The starting design was a 69-residue helical minibinder, set against the strands and loops of a single-stranded DNA-binding protein from Hyphomicrobiales.

Target sequence: MFHASVYGRIGQDPVQRTSAAGNTWATASIACDIASEGGPPLWLSIVAFGKIAELLLRHDKGDLLSISGKLQVNRWRDRDGNQREQLQIIADTVISARTVRPAGGRKRQQPREEQQLNLA

Starting binder: SPELEALFEKVMKNGDEDAFNKLRDLLYRILPDDDEGIELIFFMNAAFKTDLEYFKDVFEEAMEIVKKQ

Modelled complex:
Amino acid sequence: MFHASVYGRIGQDPVQRTSAAGNTWATASIACDIASEGGPPLWLSIVAFGKIAELLLRHDKGDLLSISGKLQVNRWRDRDGNQREQLQIIADTVISARTVRPAGGRKRQQPREEQQLNLA
Amino acid sequence: SPELEALFEKVMKNGDEDAFNKLRDLLYRILPDDDEGIELIFFMNAAFKTDLEYFKDVFEEAMEIVKKQ
């Protein structure tokens, strides 16, 4: 098993899928800067399930985040007969400003929840 | 298909990887030859490596697509 951690920007808003049982799964793409001289980014596919999918879905296009998980290469032949491949991470950790909370969370969510209640 | 159902049961019962590989190969042949079908195969691989409940969810969606064809 190859486990990796990457840091980059979400390429488009994550896409949610929901099973008939109501379980959440999601996909997104992340652009990671791997070039020392300003070449194109490395694009990776992200797939996530359950709680990790819900965390991923909090993000928008252009957000910076770290993704950790199992890395694999998917290979297929498209309808034009071209060989295609994709690097994919099966996410087990999503870290960003939208997901990181201090332990305890004391001085944190009360003002936001009150503010959301006032806007409803 | 009784064949797919038998393989599915083996996968759910004991996480049988050989049964999963056979099931995936059968599904690949009967799913639409398009981007949606390929994406579902990749989700199924990821789900199997993560949790059998997620594998079940993706398999059920794949079967719904097959039924519509």
């Amino acid at each position: 098993m190859f486990h990796a951690s990457v840091y980059g920007r979400i390429g488009q808003d994550p896409v949610q899928r929901t099973s008939a049982a109501g379980n959440t799964w999601a996909t997104a793409s992340i652009a990671c800067d791997i070039a020392s001289e300003g070449g194109p980014p490395l694009w990776l596919s992200i797939v996530a399930f359950g709680k990790i999918a819900e965390l991923l879905l909090r993000h928008d296009k252009g957000d910076l985040l770290s993704i950790s998980g199992k890395l694999q290469v998917n290979r297929w032949r498209d309808r034009d007969g071209n060989q295609r491949e994709q690097l994919q991470i099966i996410a087990d950790t999503v870290i960003s400003a939208r997901t990181v909370r201090p332990a305890g969370g004391r001085k944190r969510q009360q003002p936001r929840e009150e503010q959301q209640l006032n806007l409803a | 298909s009784p064949e797919l159902e038998a393989l599915f049961e083996k996968v759910m019962k004991n996480g049988d990887e050989d049964a999963f590989n056979k099931l995936r190969d059968l599904l690949y042949r009967i799913l639409p030859d398009d981007d949606e079908g390929i994406e579902l195969i990749f989700f199924m691989n990821a789900a199997f490596k993560t949790d059998l409940e997620y594998f079940k969810d993706v398999f059920e969606e794949a079967m719904e697509i097959v039924k519509k064809q």

The binder's third helix supplied most contacts, running past the target's Trp76, Arg17, Trp25, Val47, Phe49 and Ile90. Its fourth helix reached the target's Ser19, Asn23, Trp25 and Phe49. Every structure and binding effect here came from computation, not experiment. Each variant was built on and compared with the template, the best design up to that point.

## Variant 1: Phe42Asn

The binder's Phe42 rested against the target's Asn74 and Trp76. Where Phe42Asn was made, predicted affinity was preserved, and the template stood. Asn42 hydrogen-bonded to the target's Asn74 and Gln86, while the binder's Tyr28 met Trp76. These gains apparently balanced the loss of the ring.

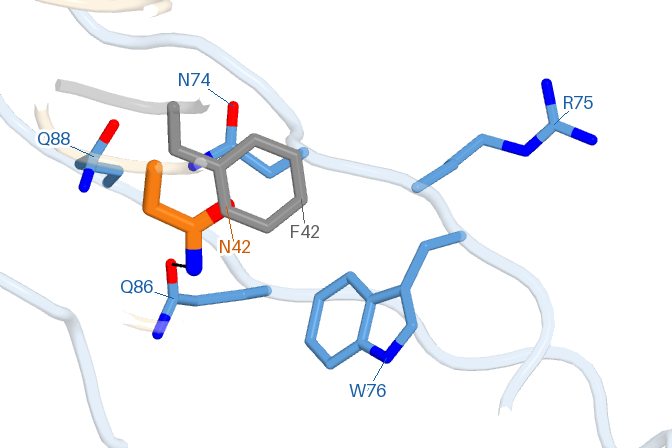
Phe42Asn near Asn74, Trp76 and Gln86, with the old side chain gray, the new one orange and target residues blue. Dashes in these pictures mark polar contacts in a single prediction; some don't hold up in repeat predictions, and the text doesn't count them.

## Variant 2: Phe43Leu and Asn45Arg

The binder's Phe43 lay against the target's Arg17, Trp25, Ala26, Thr27, Val47 and Phe49; Asn45 had no steady partner. The short version for this pair: likely better binding, and both were kept. Leu43 retained the target's Trp25, Val47 and Phe49, and Arg45 hydrogen-bonded to Asn74. Arginine's reach may have helped, but neither mutation was tested alone.

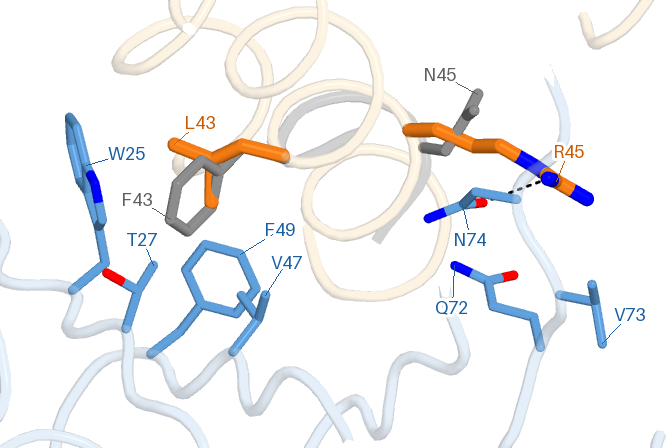
Phe43Leu and Asn45Arg with the target's Trp25, Val47, Phe49 and Asn74.

## Variant 3: Leu43Glu

The binder's Leu43 touched the target's Trp25, Val47 and Phe49. When Leu43Glu was introduced, the modelled complex was much tighter, and it became the template. Glu43 formed a salt bridge with the target's Arg17, which the binder's Glu61 gave up, and a hydrogen bond with Trp25. This seemingly hydrophobic site probably rewarded a carboxylate able to pair with both arginine and the indole NH.

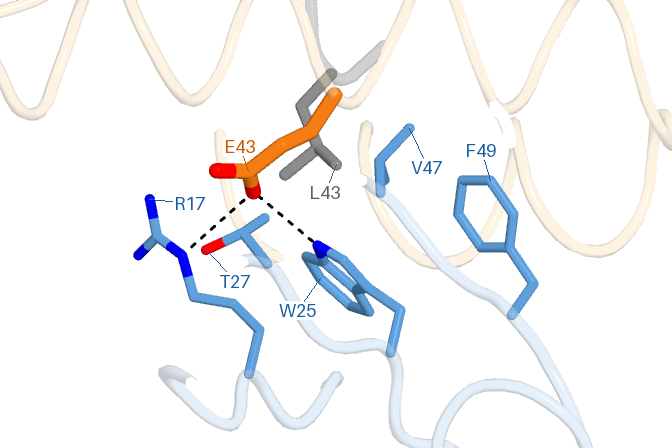
Leu43Glu among the target's Arg17, Trp25 and Thr27.

## Variant 4: Pro2Arg and Phe42Asn

The binder's Pro2 had no stable target contact, and Phe42 touched the target's Asn74, Trp76 and Gln86. In this variant, predicted recognition of the target was better, so both mutations were carried forward. Arg2 found no partner, whereas Asn42 hydrogen-bonded to the target's Gln86 and, through a backbone bond, Gln88. The binder's Glu39 also paired with the target's Arg17. Since Phe42Asn alone had been neutral, either its new surroundings or an indirect effect of Arg2 may have mattered.

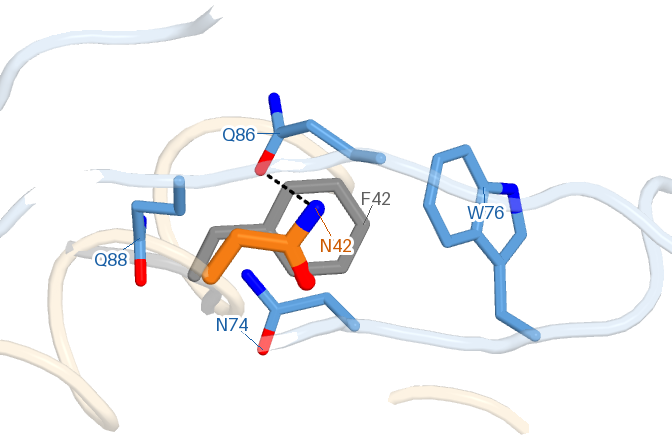
Phe42Asn beside the target's Asn74, Gln86 and Gln88.

## Variant 5: Glu43Phe

The binder's Glu43 bonded to the target's Arg17 and Trp25. I'd call Glu43Phe a heavy loser for predicted binding, and the template kept glutamate. The ring made broad contact, including the target's Val47 and Phe49, but could form neither polar bond. The binder's Glu36 and Glu39 also lost their salt bridges to Arg17. Packing apparently could not replace charge pairing here.

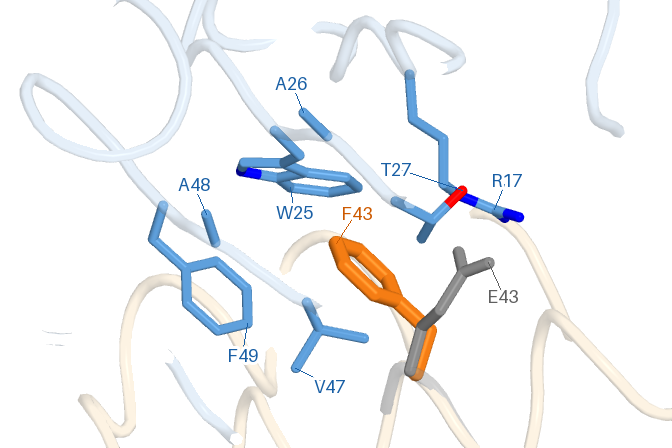
Glu43Phe with the target's Arg17, Trp25, Val47 and Phe49.

## Variant 6: Glu36Met, Ala46Leu and Glu60Pro

The binder's Glu36 paired with the target's Arg17, Ala46 nestled against Val47, Phe49 and Ile90, and Glu60 grazed Ser19 through Ala21. Introducing these mutations brought a steep decline in predicted binding, and they were discarded. No reliable pose emerged. A lost salt bridge, crowding at position 46 or a helix disrupted by proline could each have contributed.

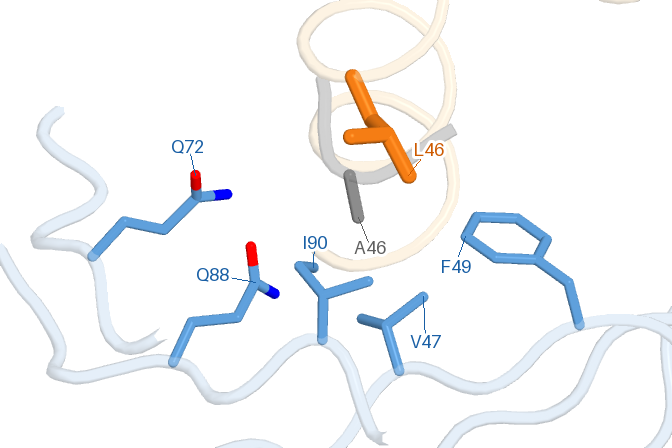
Ala46Leu near the target's Val47, Phe49 and Ile90.

## Variant 7: Pro32Glu, Glu39Gln and Lys49Glu

The binder's Pro32 lacked a steady contact, Glu39 paired with the target's Arg17, and Lys49 touched Ile90. Where these mutations were made, predicted affinity climbed, and all entered the template. Glu32 touched the target's Arg79, Gln39 hydrogen-bonded to Gln86, and Glu49 gained a salt bridge to Lys70 and a hydrogen bond to Gln72. Reversing the charge near Lys70 plausibly helped, though its share was not isolated.

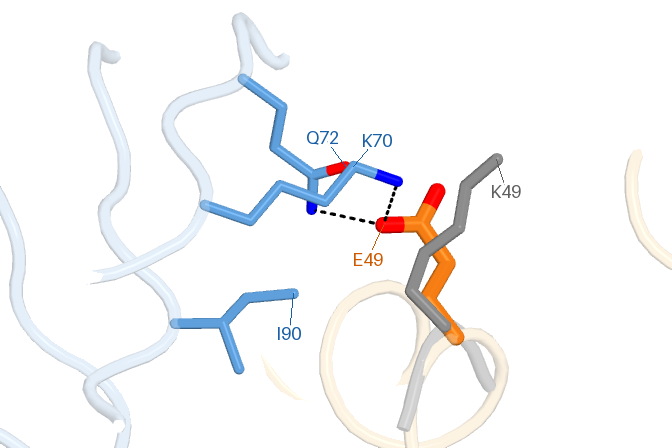
Lys49Glu with the target's Lys70, Gln72 and Ile90.

## Variant 8: Glu36Lys and Glu49Gln

The binder's Glu36 paired with the target's Arg17, and Glu49 with Lys70 and Gln72. The short version for this pair: likely no change, and neither was adopted. Lys36 had no lasting contact, while Gln49 kept the bond to the target's Gln72 and touched Ile90. Both lost salt bridges therefore seemed dispensable.

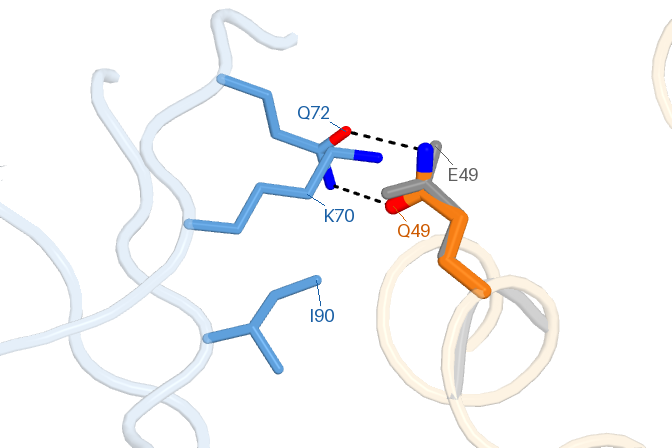
Glu49Gln beside the target's Lys70, Gln72 and Ile90.

## Variant 9: Glu32Val and Glu61Asp

The binder's Glu32 touched the target's Arg79; Glu61 touched Ser19 and Trp25 and bonded to the Ala20 backbone. When both mutations were introduced, the modelled complex was about as tight, leaving the template unchanged. Val32 met the target's Asp78 and Arg79, while the shorter Asp61 only brushed the surface. New hydrogen bonds from the binder's Tyr54 to the target backbone at Thr24 and Gly50 may have compensated.

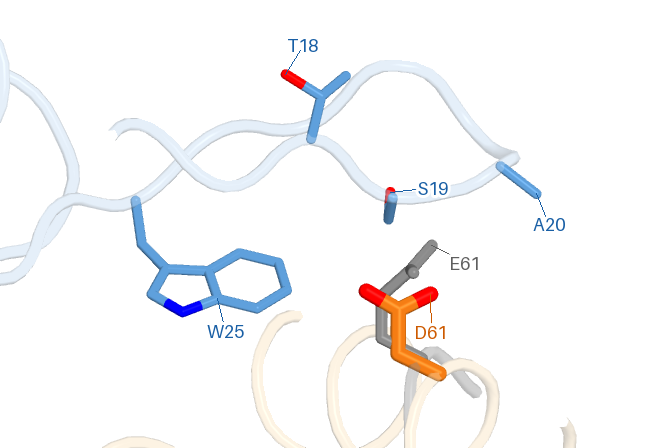
Glu61Asp near the target's Ser19, Ala20 and Trp25.

## Variant 10: Ala46Phe and Tyr54Trp

The binder's Ala46 and Tyr54 both touched the target's Phe49, with Ala46 also meeting Val47 and Ile90. In this variant, predicted recognition was far poorer, and it was set aside. The binder could not be placed with confidence. Larger rings may have overfilled the space around Phe49.

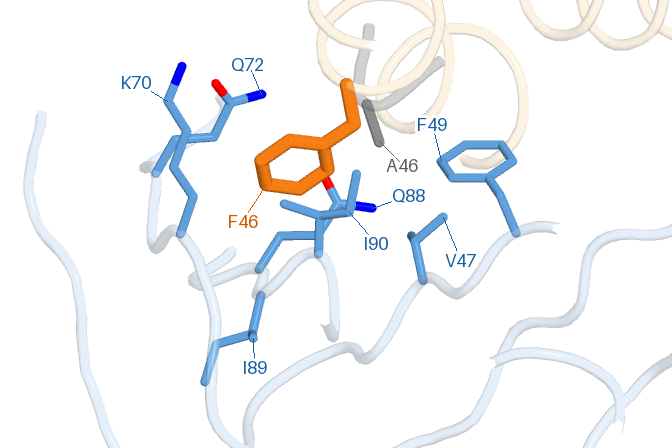
Ala46Phe among the target's Val47, Phe49 and Ile90.

## Variant 11: Asn42Tyr, Ala46Leu and Tyr54Val

The binder's Asn42 bonded to the target's Gln86 and Gln88, while Ala46 and Tyr54 lay against Phe49. I'd call this trio a big loser for predicted binding, and none was retained. There was no dependable pose to inspect. Enlarging Ala46 was again a suspect, although the other mutations could also have done harm.

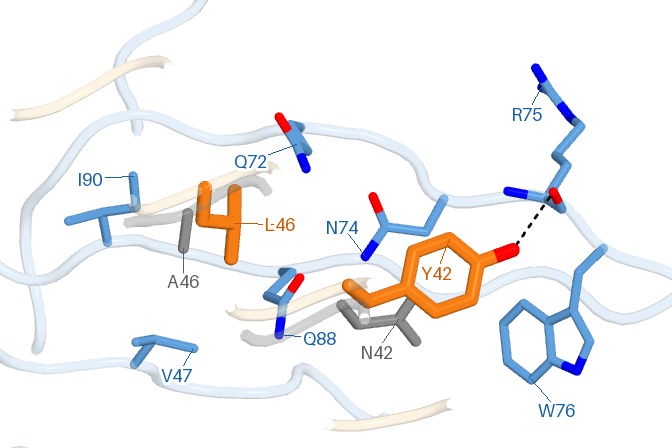
Ala46Leu and Asn42Tyr near the target's Val47, Asn74, Trp76 and Ile90.

## Variant 12: Glu32Arg and Glu49Gln

The binder's Glu32 touched the target's Arg79, and Glu49 bonded to Lys70 and Gln72. Introducing this pair gave no real shift in predicted binding, so the template stayed. Arg32 still touched the target's Arg79 despite their like charges, and Gln49 still bonded to Gln72. Neither position appeared to require an acid.

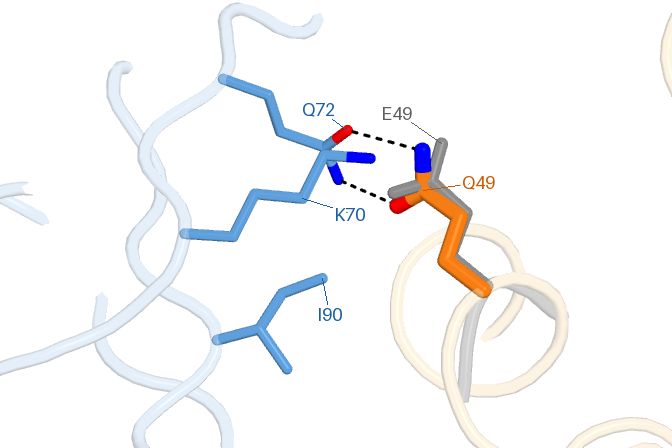
Glu49Gln with the target's Lys70, Gln72 and Ile90.

## Variant 13: Asn42Ser, Arg45Asn and Glu49Gln

The binder's Asn42 bonded to the target's Gln86 and Gln88, Arg45 to Asn74 and the Val73 backbone, and Glu49 to Lys70 and Gln72. Where these mutations were made, predicted affinity fell, and they were dropped. Bonds to the target's Gln88 and Asn74 survived, but those to Gln86, Val73, Lys70 and Gln72 vanished. Because Gln49 had been tolerated before, shortening positions 42 and 45 was the likelier cause.

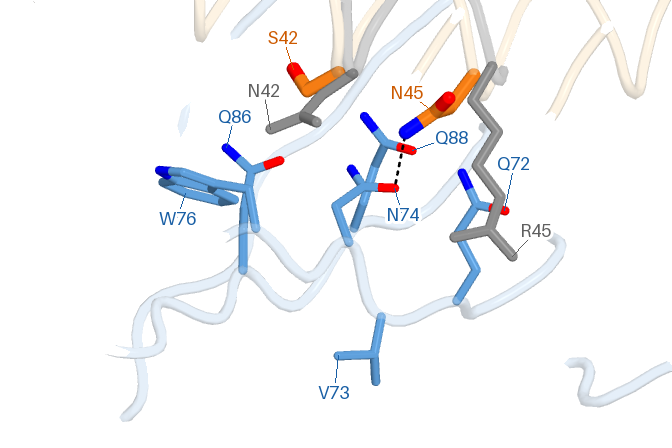
Asn42Ser and Arg45Asn beside the target's Val73, Asn74, Gln86 and Gln88.

## Variant 14: Glu32Asp and Tyr54Asn

The binder's Glu32 touched the target's Arg79, and Tyr54 touched Phe49. The short version for this pair: likely worse binding, and neither was kept. Both new residues held those contacts, but the binder's Ala46 lost the target's Phe49 and Glu49 lost Gln72. Given the tolerance of position 32, removing the tyrosine ring probably loosened the fit.

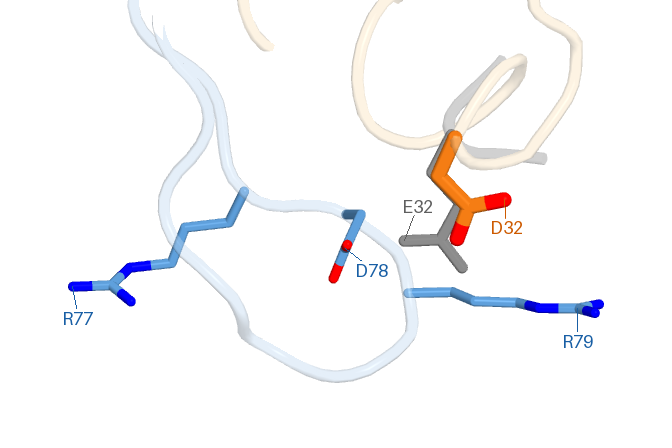
Glu32Asp near the target's Asp78 and Arg79.

## Variant 15: Glu43Gln and Ala46Glu

The binder's Glu43 bonded to the target's Arg17 and Trp25, and Ala46 faced Val47, Phe49 and Ile90. When both mutations were introduced, the modelled complex was much weaker, and the template remained. No trustworthy pose was found. Removing the charge beside Arg17, pressing a charge into a hydrophobic patch, or both could explain this.

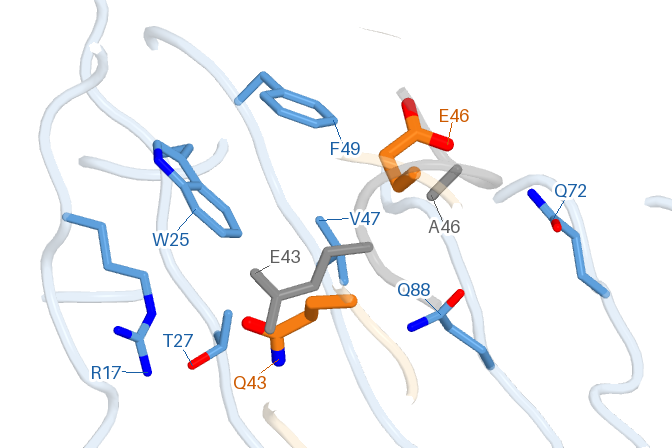
Glu43Gln and Ala46Glu with the target's Arg17, Trp25, Val47 and Phe49.

## Variant 16: Arg45Asn and Ala46Asp

The binder's Arg45 contacted the target's Gln72, Val73 and Asn74, while Ala46 met Val47, Phe49 and Ile90. In this variant, predicted recognition was far poorer, and it was not adopted. Its placement was uncertain. Asn45 had appeared in a milder setback, which pointed toward the cost of burying aspartate.

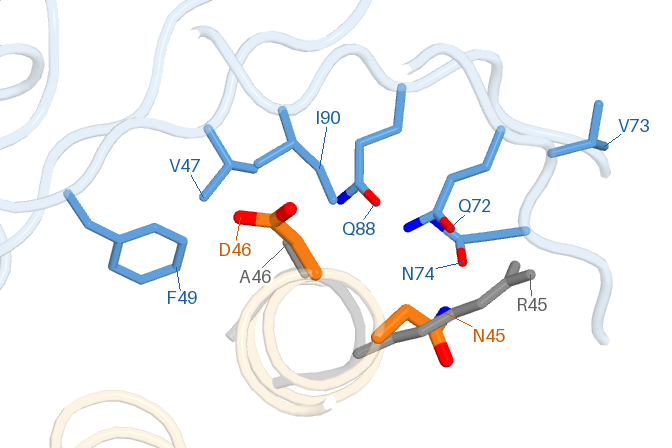
Ala46Asp and Arg45Asn laid onto the template's pose, near the target's Val47, Phe49, Asn74 and Ile90.

## Variant 17: Glu32Met, Asn42Leu and Asp57Thr

The binder's Glu32 touched the target's Arg79, Asn42 bonded to Gln86 and Gln88, and Asp57 bonded to Ser19 and Asn23. I'd call this combination a severe loser for predicted binding, and it was rejected. Met32 only skimmed the target, Leu42 lay against Asn74 and Trp76 without hydrogen bonds, and Thr57 kept Asn23 but lost Ser19. The missing bonds probably mattered, though phenylalanine had been tolerated at position 42, so Leu42 alone could not be blamed.

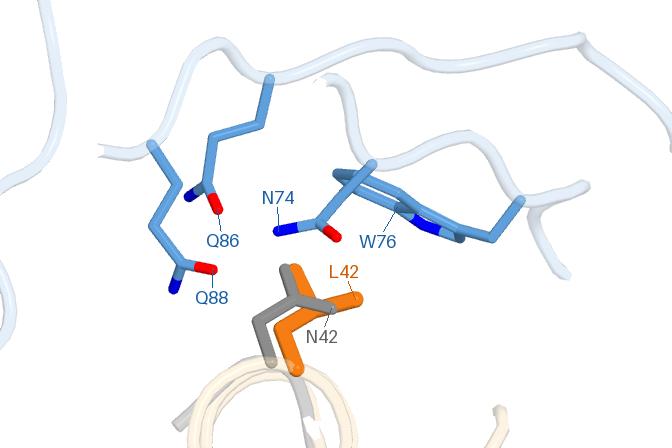
Asn42Leu with the target's Asn74, Trp76, Gln86 and Gln88.

## The best design and its lessons

Variant 7 was the best overall, with a confidently modelled interface and far better predicted binding than the start. It carried Pro2Arg, Pro32Glu, Glu39Gln, Phe42Asn, Phe43Glu, Asn45Arg and Lys49Glu.

Final binder: SRELEALFEKVMKNGDEDAFNKLRDLLYRILEDDDEGIQLINEMRAAFETDLEYFKDVFEEAMEIVKKQ

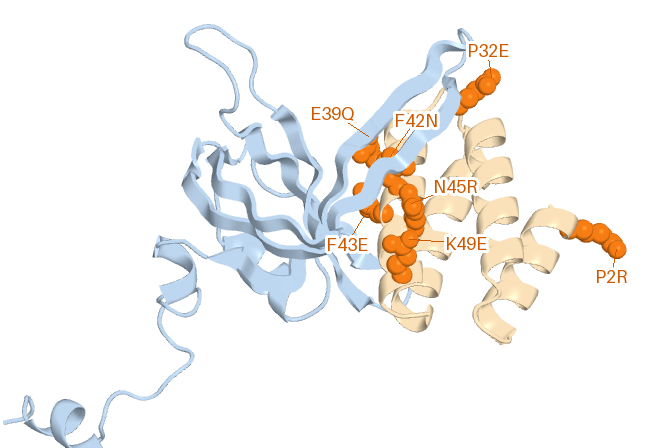
The final complex, with the target pale blue, the binder pale orange and side chains changed from the start as orange spheres.

The predictions most clearly favored glutamate at binder position 43, bonded to the target's Arg17 and Trp25; leucine and phenylalanine fared far worse. They also favored alanine at 46, against the target's Val47, Phe49 and Ile90. Every variant with bulk or charge there lost a reliable pose, although each carried other mutations.

With less certainty, they favored hydrogen bonding from the binder's Asn42 to the target's Gln86 and Gln88, the long Arg45 reaching Val73 and Asn74, the Tyr54 ring on Phe49, and Asp57 beside Ser19 and Asn23. Binder position 49 accepted glutamate or glutamine next to the target's Gln72, and positions 32, 36 and 61 seemed forgiving. The changes to avoid were removing the acid at 43, enlarging or charging 46, and stripping away several neighboring hydrogen bonds at once.